User: The target is an AsnC family transcriptional regulator from Paracoccaceae: MNCVFVQFRCTPGKTYEVATAIYDREIVSELFSTSGDWDLIAKIYIPSDADVGHYLSEKLFDIPDIVRTLTTMTFKAF

The starting nanobody, numbered sequentially along its chain, is: EVQLVESGGGLVQAGGSLRLSCAASGFSLSTSNVYWYRQAPGKEREWVAAISVGGTTRYADSVKGRFTISRDNSKNTVYLQMNSLKPEDTAVYYCNVEYLLGGGESDHYWGQGTQVTVSS

In silico complex, binder last:
């Protein structure tokens, strides 16, 4: 399993609904609301043999009200 | 240069069928999620259908069973087959592509739209 972080910008007023939908996809280990330019951050473990973009697309593409995402790859824990 | 061009719109009588096309140039649709939206005069743009990179499809309740989204990667084109058309399906139909690349920001690109008019 590889760890990535995904930040979400949501349609104003829809963050709770988006968070619930993301959580119900059962792919996040942790999900938080955040301040600043992003509304949510998720810690997601992805199968090591999976394409990150494909995996995230299949799990999240049909959740409404996600305006923009930022996926941050990780390499090594210290 | 990235371009999306919708085509196949027109005037059709209720109960008829149309097939819309969204052809991409400057990038490959094989790595993108593709969405169809529509906007009727005086209404907000609404989501109609989606196809994921992996070929999974989803539909709005108002079109489920009547519309079918499909992808032909060899032609770099996504289709929306619209059957059993109703006057309330009258709208400008837009193709939207999401570049969901691993390790980066998502981005959305819109076509210019194609008019569908369903007469009673």

All structures and outcomes here come from comparing computer predictions, not from measurements. In the first round, what does Y35T do in the binder's CDR1?

Model: Y35T gives a better predicted binder, which becomes the incumbent. Tyrosine hydrogen-bonds to the backbone of target F61, whereas threonine only grazes that residue. Binder W47 gains contact with target D62, and binder L100 leaves target L56. The smaller side chain may let the surfaces settle differently.

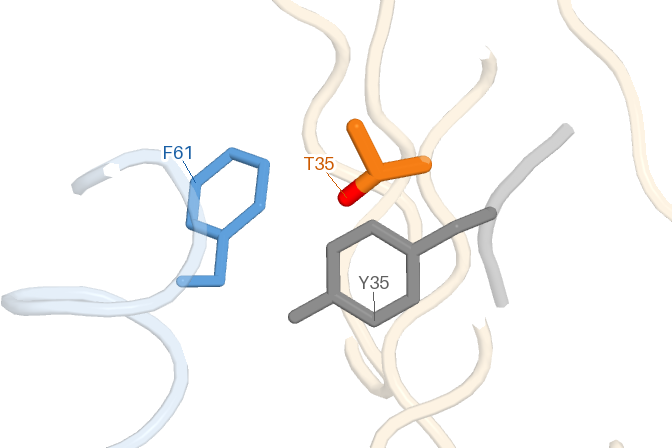
Y35T beside target F61, with the old side chain gray, the new one orange and target residues blue. Here and below, any dashes link polar atoms that lie close in one sampled model; the text follows the consensus of the predictions, so the two can differ.

User: What about G104R in CDR3?

Model: Predicted affinity is lower, so glycine stays. Both residues make the same backbone hydrogen bond with target T71. Contacts don't explain the drop, though the loop may need glycine's flexibility.

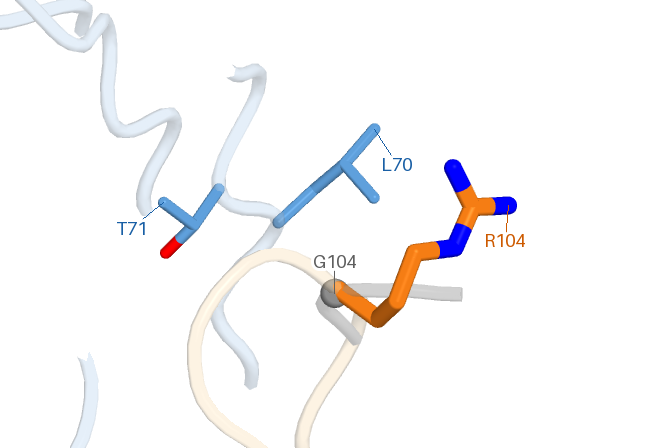
G104R with target L70 and T71.

User: And L101W, in the same loop?

Model: This variant is expected to be a weaker binder. Leucine brushes target R68, while tryptophan finds no consistent partner despite its larger surface.

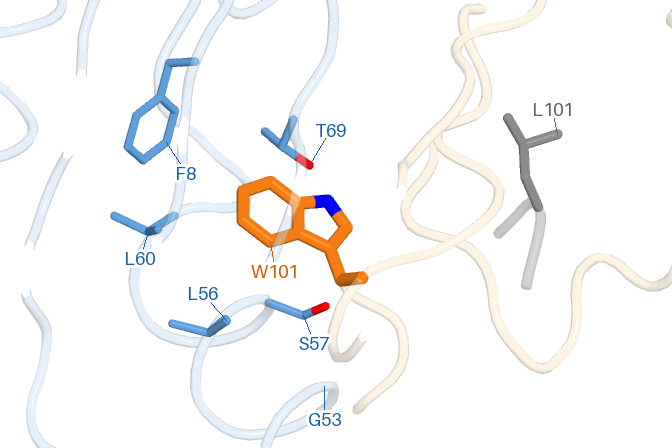
L101W near target F8, G53, L56, S57, L60 and T69, with the old binder overlaid on the new pose.

User: How does E98L fare, at the start of CDR3?

Model: It is a far poorer predicted binder. Glutamate only skims target T69, yet with leucine the nanobody cannot be placed reliably. So faint a contact hardly explains this; glutamate may help shape the loop.

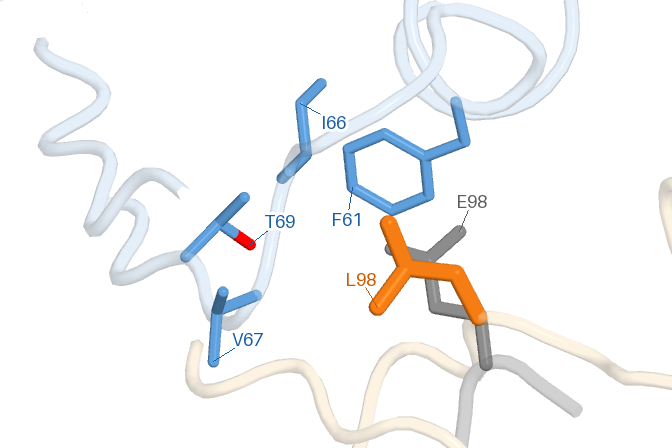
E98L with target F61, I66, V67 and T69.

User: What if E105Q removes a charge from CDR3?

Model: Predicted affinity is about the same, and the incumbent stands. Glutamate's salt bridge to target R68 goes, but glutamine rests against target R68 and L70, and binder E44 gains a salt bridge to target K14. These changes may offset each other.

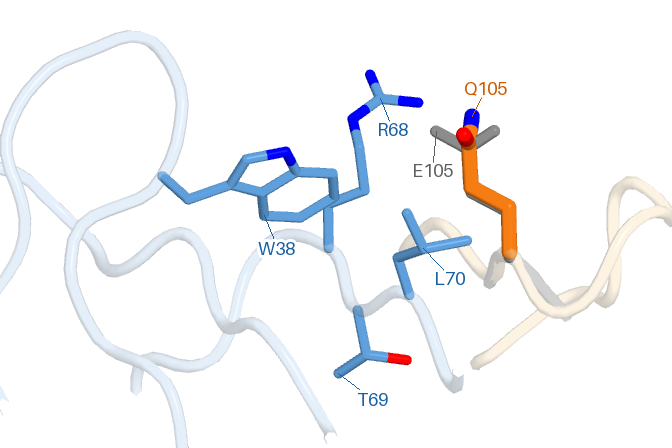
E105Q with target W38, R68, T69 and L70.

User: What does S52T do in CDR2?

Model: The result is expected to be a much weaker binder. Serine hydrogen-bonds to target E58 and lies against target F61; with threonine, no dependable binding arrangement emerges. The hydroxyl remains, so the added methyl may crowd the site or misdirect that bond.

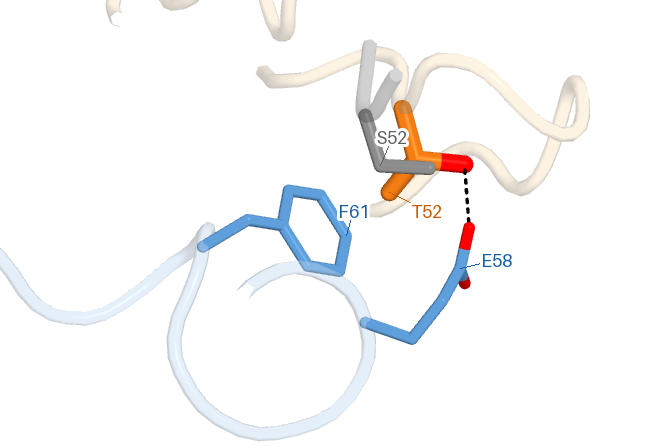
S52T with target E58 and F61.

User: And D107W in CDR3?

Model: Predicted affinity hardly moves, so aspartate stays. Its salt bridge to target R68 gives way to tryptophan lying against the same arginine. Binder E44 also pairs with target K14, and binder H108 gains a backbone hydrogen bond with target V67, perhaps compensating.

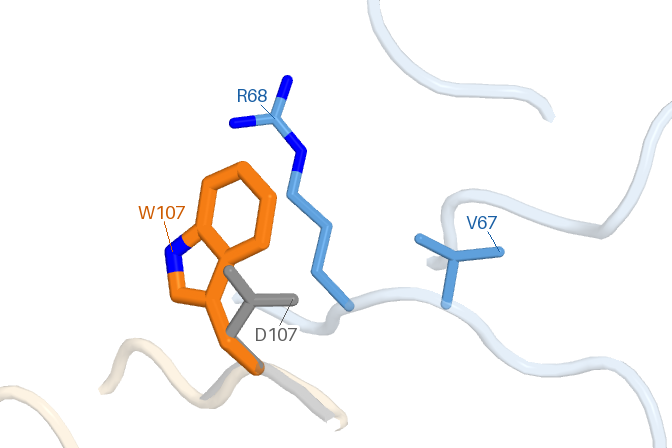
D107W with target V67 and R68.

User: What happens with E105I?

Model: Predicted affinity is higher, making Y35T/E105I the incumbent. Isoleucine gives up the salt bridge but still lies against target R68, and binder E44 pairs with target K14. That pair also appears with E105Q, so the advantage more plausibly comes from a nonpolar side chain suiting the arginine's hydrocarbon stem.

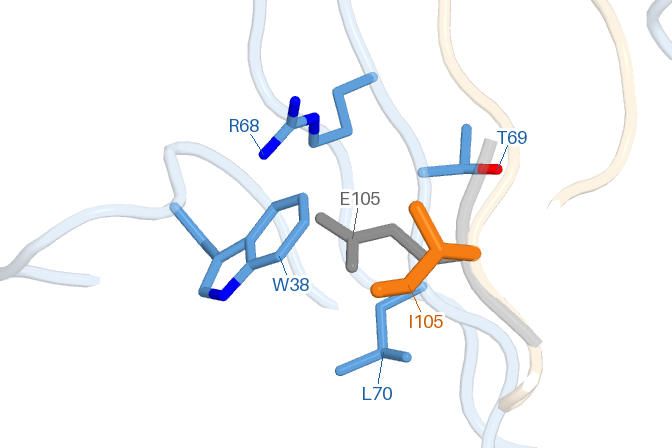
E105I with target W38, R68, T69 and L70.

User: How does D107G compare with that incumbent?

Model: It is a poorer predicted binder. The salt bridge to target R68 disappears, and glycine makes no lasting contact. Backbone pairing seems to slip too: binder G104 and S106 lose their bonds to target T71 and T69, respectively, while binder I105 takes up T69. Since tryptophan is tolerated, a side chain reaching R68 may keep the loop aligned.

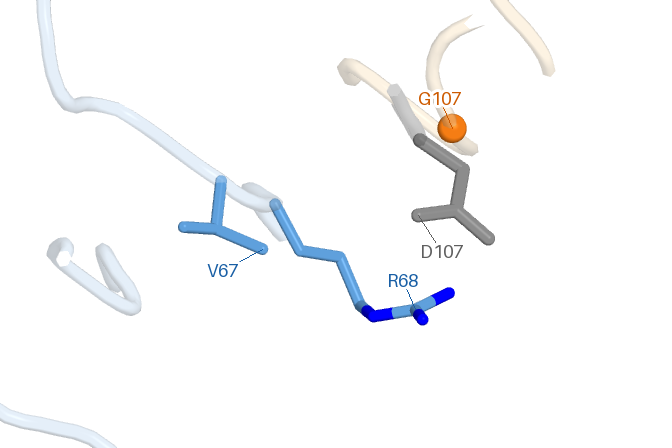
D107G with target V67 and R68.

User: And the neighbouring replacement, S106Q?

Model: Predicted affinity is lower. The backbone bond to target T69 survives, and binder V53 even gains contact with target H54, so the contacts leave the loss unexplained.

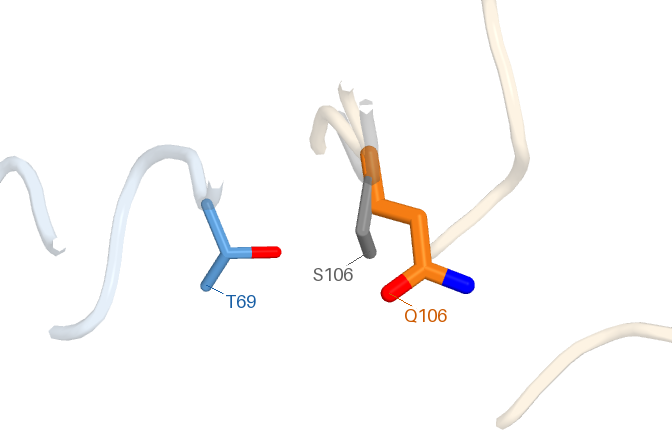
S106Q with target T69.

User: What about T35P in CDR1?

Model: That is expected to be a far weaker binder. Threonine's light touch on target F61 is lost, although binder L100 reaches target G53. Proline lacks a backbone NH and may distort the nanobody strand here.

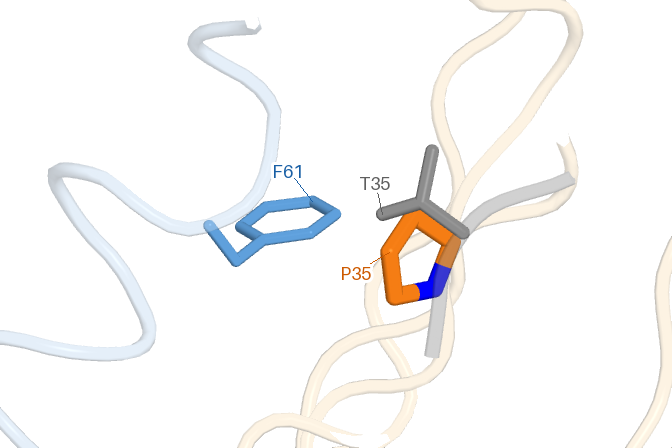
T35P with target F61.

User: What does T56V do in CDR2?

Model: It yields a poorer predicted binder. Valine has a similar shape and still sits against target F61, but it cannot make threonine's hydrogen bond to target E58. The missing hydroxyl is the likely cost.

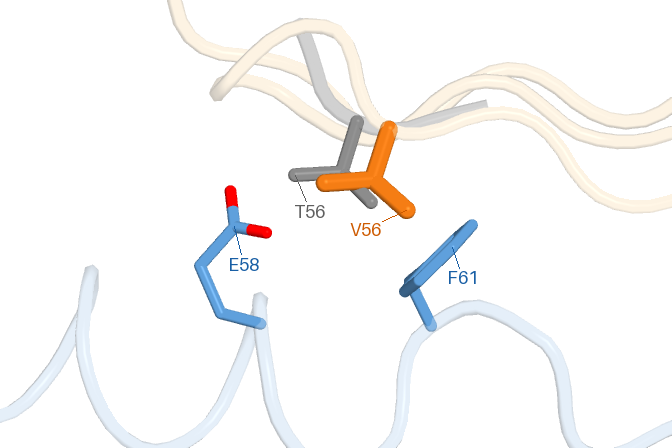
T56V with target E58 and F61.

User: How does S52T fare on the present incumbent?

Model: Predicted affinity is again much lower. Serine's hydrogen bond to target E58 and contact with F61 give way to an uncertain placement, so E105I does not rescue this replacement.

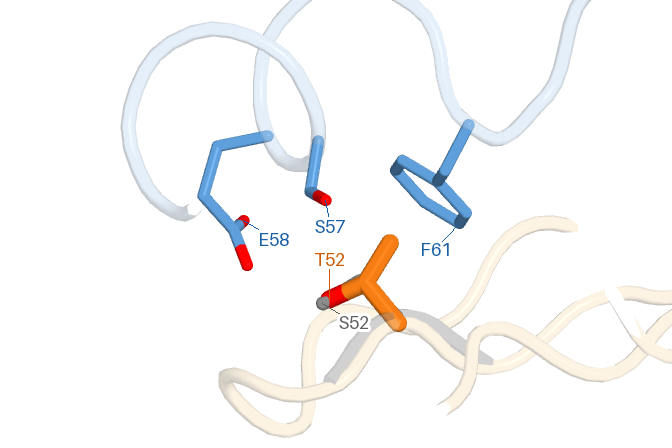
S52T near target S57, E58 and F61, with the variant overlaid on the earlier design's pose.

User: And L100K in CDR3?

Model: This is expected to be a stronger binder, and Y35T/L100K/E105I becomes the incumbent. Neither leucine nor lysine touches the target consistently here, so contacts offer no explanation. Lysine may simply suit an exposed position better.

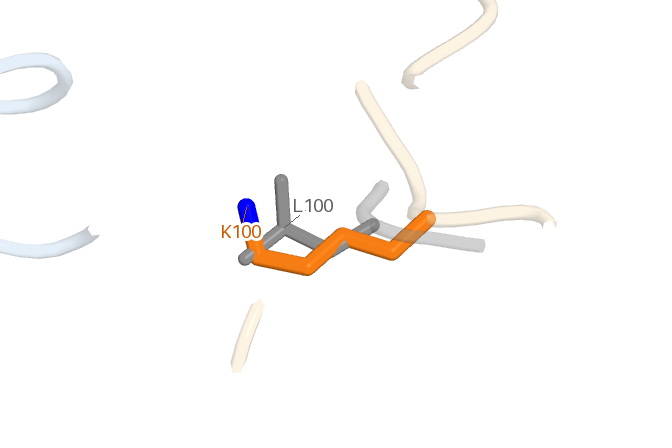
L100K, with no target residue near enough to draw.

User: What does a round with S52G show?

Model: It gives a much poorer predicted binder. Glycine loses the hydrogen bond to target E58 and scarcely reaches target F61. Together with S52T, this suggests that the position needs both a hydroxyl and a small, unbranched shape in this pose.

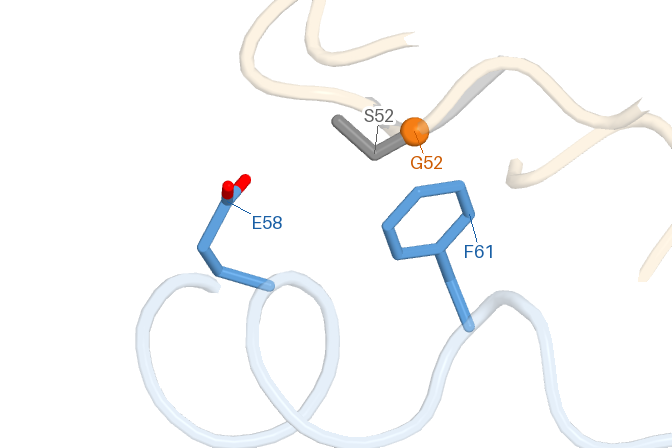
S52G with target E58 and F61.

User: What about R58Y in CDR2?

Model: Predicted affinity is higher, and the replacement joins the incumbent. Arginine lies against target F61 and forms a salt bridge with D62, but also sits near the target's positively charged R25. Tyrosine instead rests on target H54, and the nanobody shifts.

Binder T35 and Y37 now hydrogen-bond to target S57, and Y37 meets target D62. Binder N33, E44 and W47 lose their contacts with target F61, K14 and D62, respectively. Relief of charge repulsion and the new fit may both contribute.

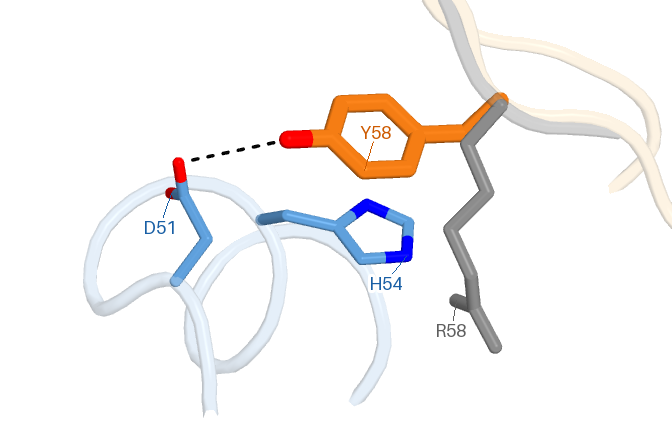
R58Y near target D51 and H54, with the old binder overlaid on the new pose.

User: Which design is best overall?

Model: Y35T/R58Y/L100K/E105I is a far better predicted binder than the starting nanobody, and its interface is modelled with confidence. Its sequence is: EVQLVESGGGLVQAGGSLRLSCAASGFSLSTSNVTWYRQAPGKEREWVAAISVGGTTYYADSVKGRFTISRDNSKNTVYLQMNSLKPEDTAVYYCNVEYKLGGGISDHYWGQGTQVTVSS

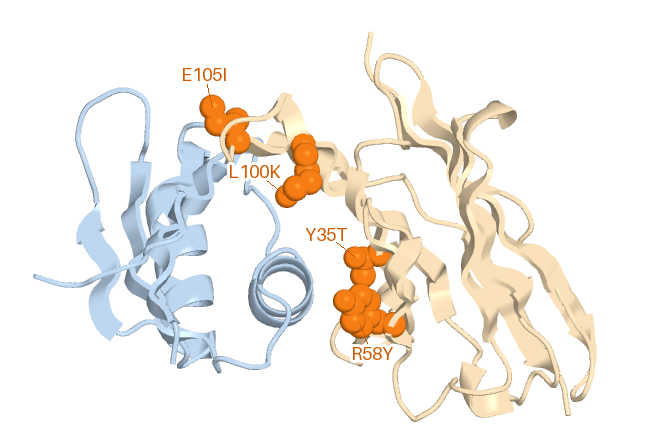
The final complex, with the target pale blue, the binder pale orange and the side chains of Y35T/R58Y/L100K/E105I as orange spheres.

User: What does this target want from a binder?

Model: The predictions favor a CDR3 that pairs along the target's strand, with binder G104, S106 and H108 making backbone bonds to target T71, T69 and V67. They prefer small residues at binder positions 104 and 106, nonpolar I105 against target R68 and L70, and a side chain at binder position 107 that reaches R68. Binder E98 and H108 cover target F61, while lysine is preferred over leucine at binder position 100, outside the contacts.

At the target's helix, they favor small, polar T35 bonding to target S57 and aromatic Y58 against target H54. The binder's framework adds aromatic support: W47 meets target H54 and E58, and Y37 and W110 meet target D62.

The predictions weigh most heavily against T35P, E98L, S52T and S52G, and also disfavor T56V, L101W, G104R, S106Q and D107G. Binder S52 and T56 bond to target E58 before the shift but are not among the final contacts, so their importance in the final pose is untested.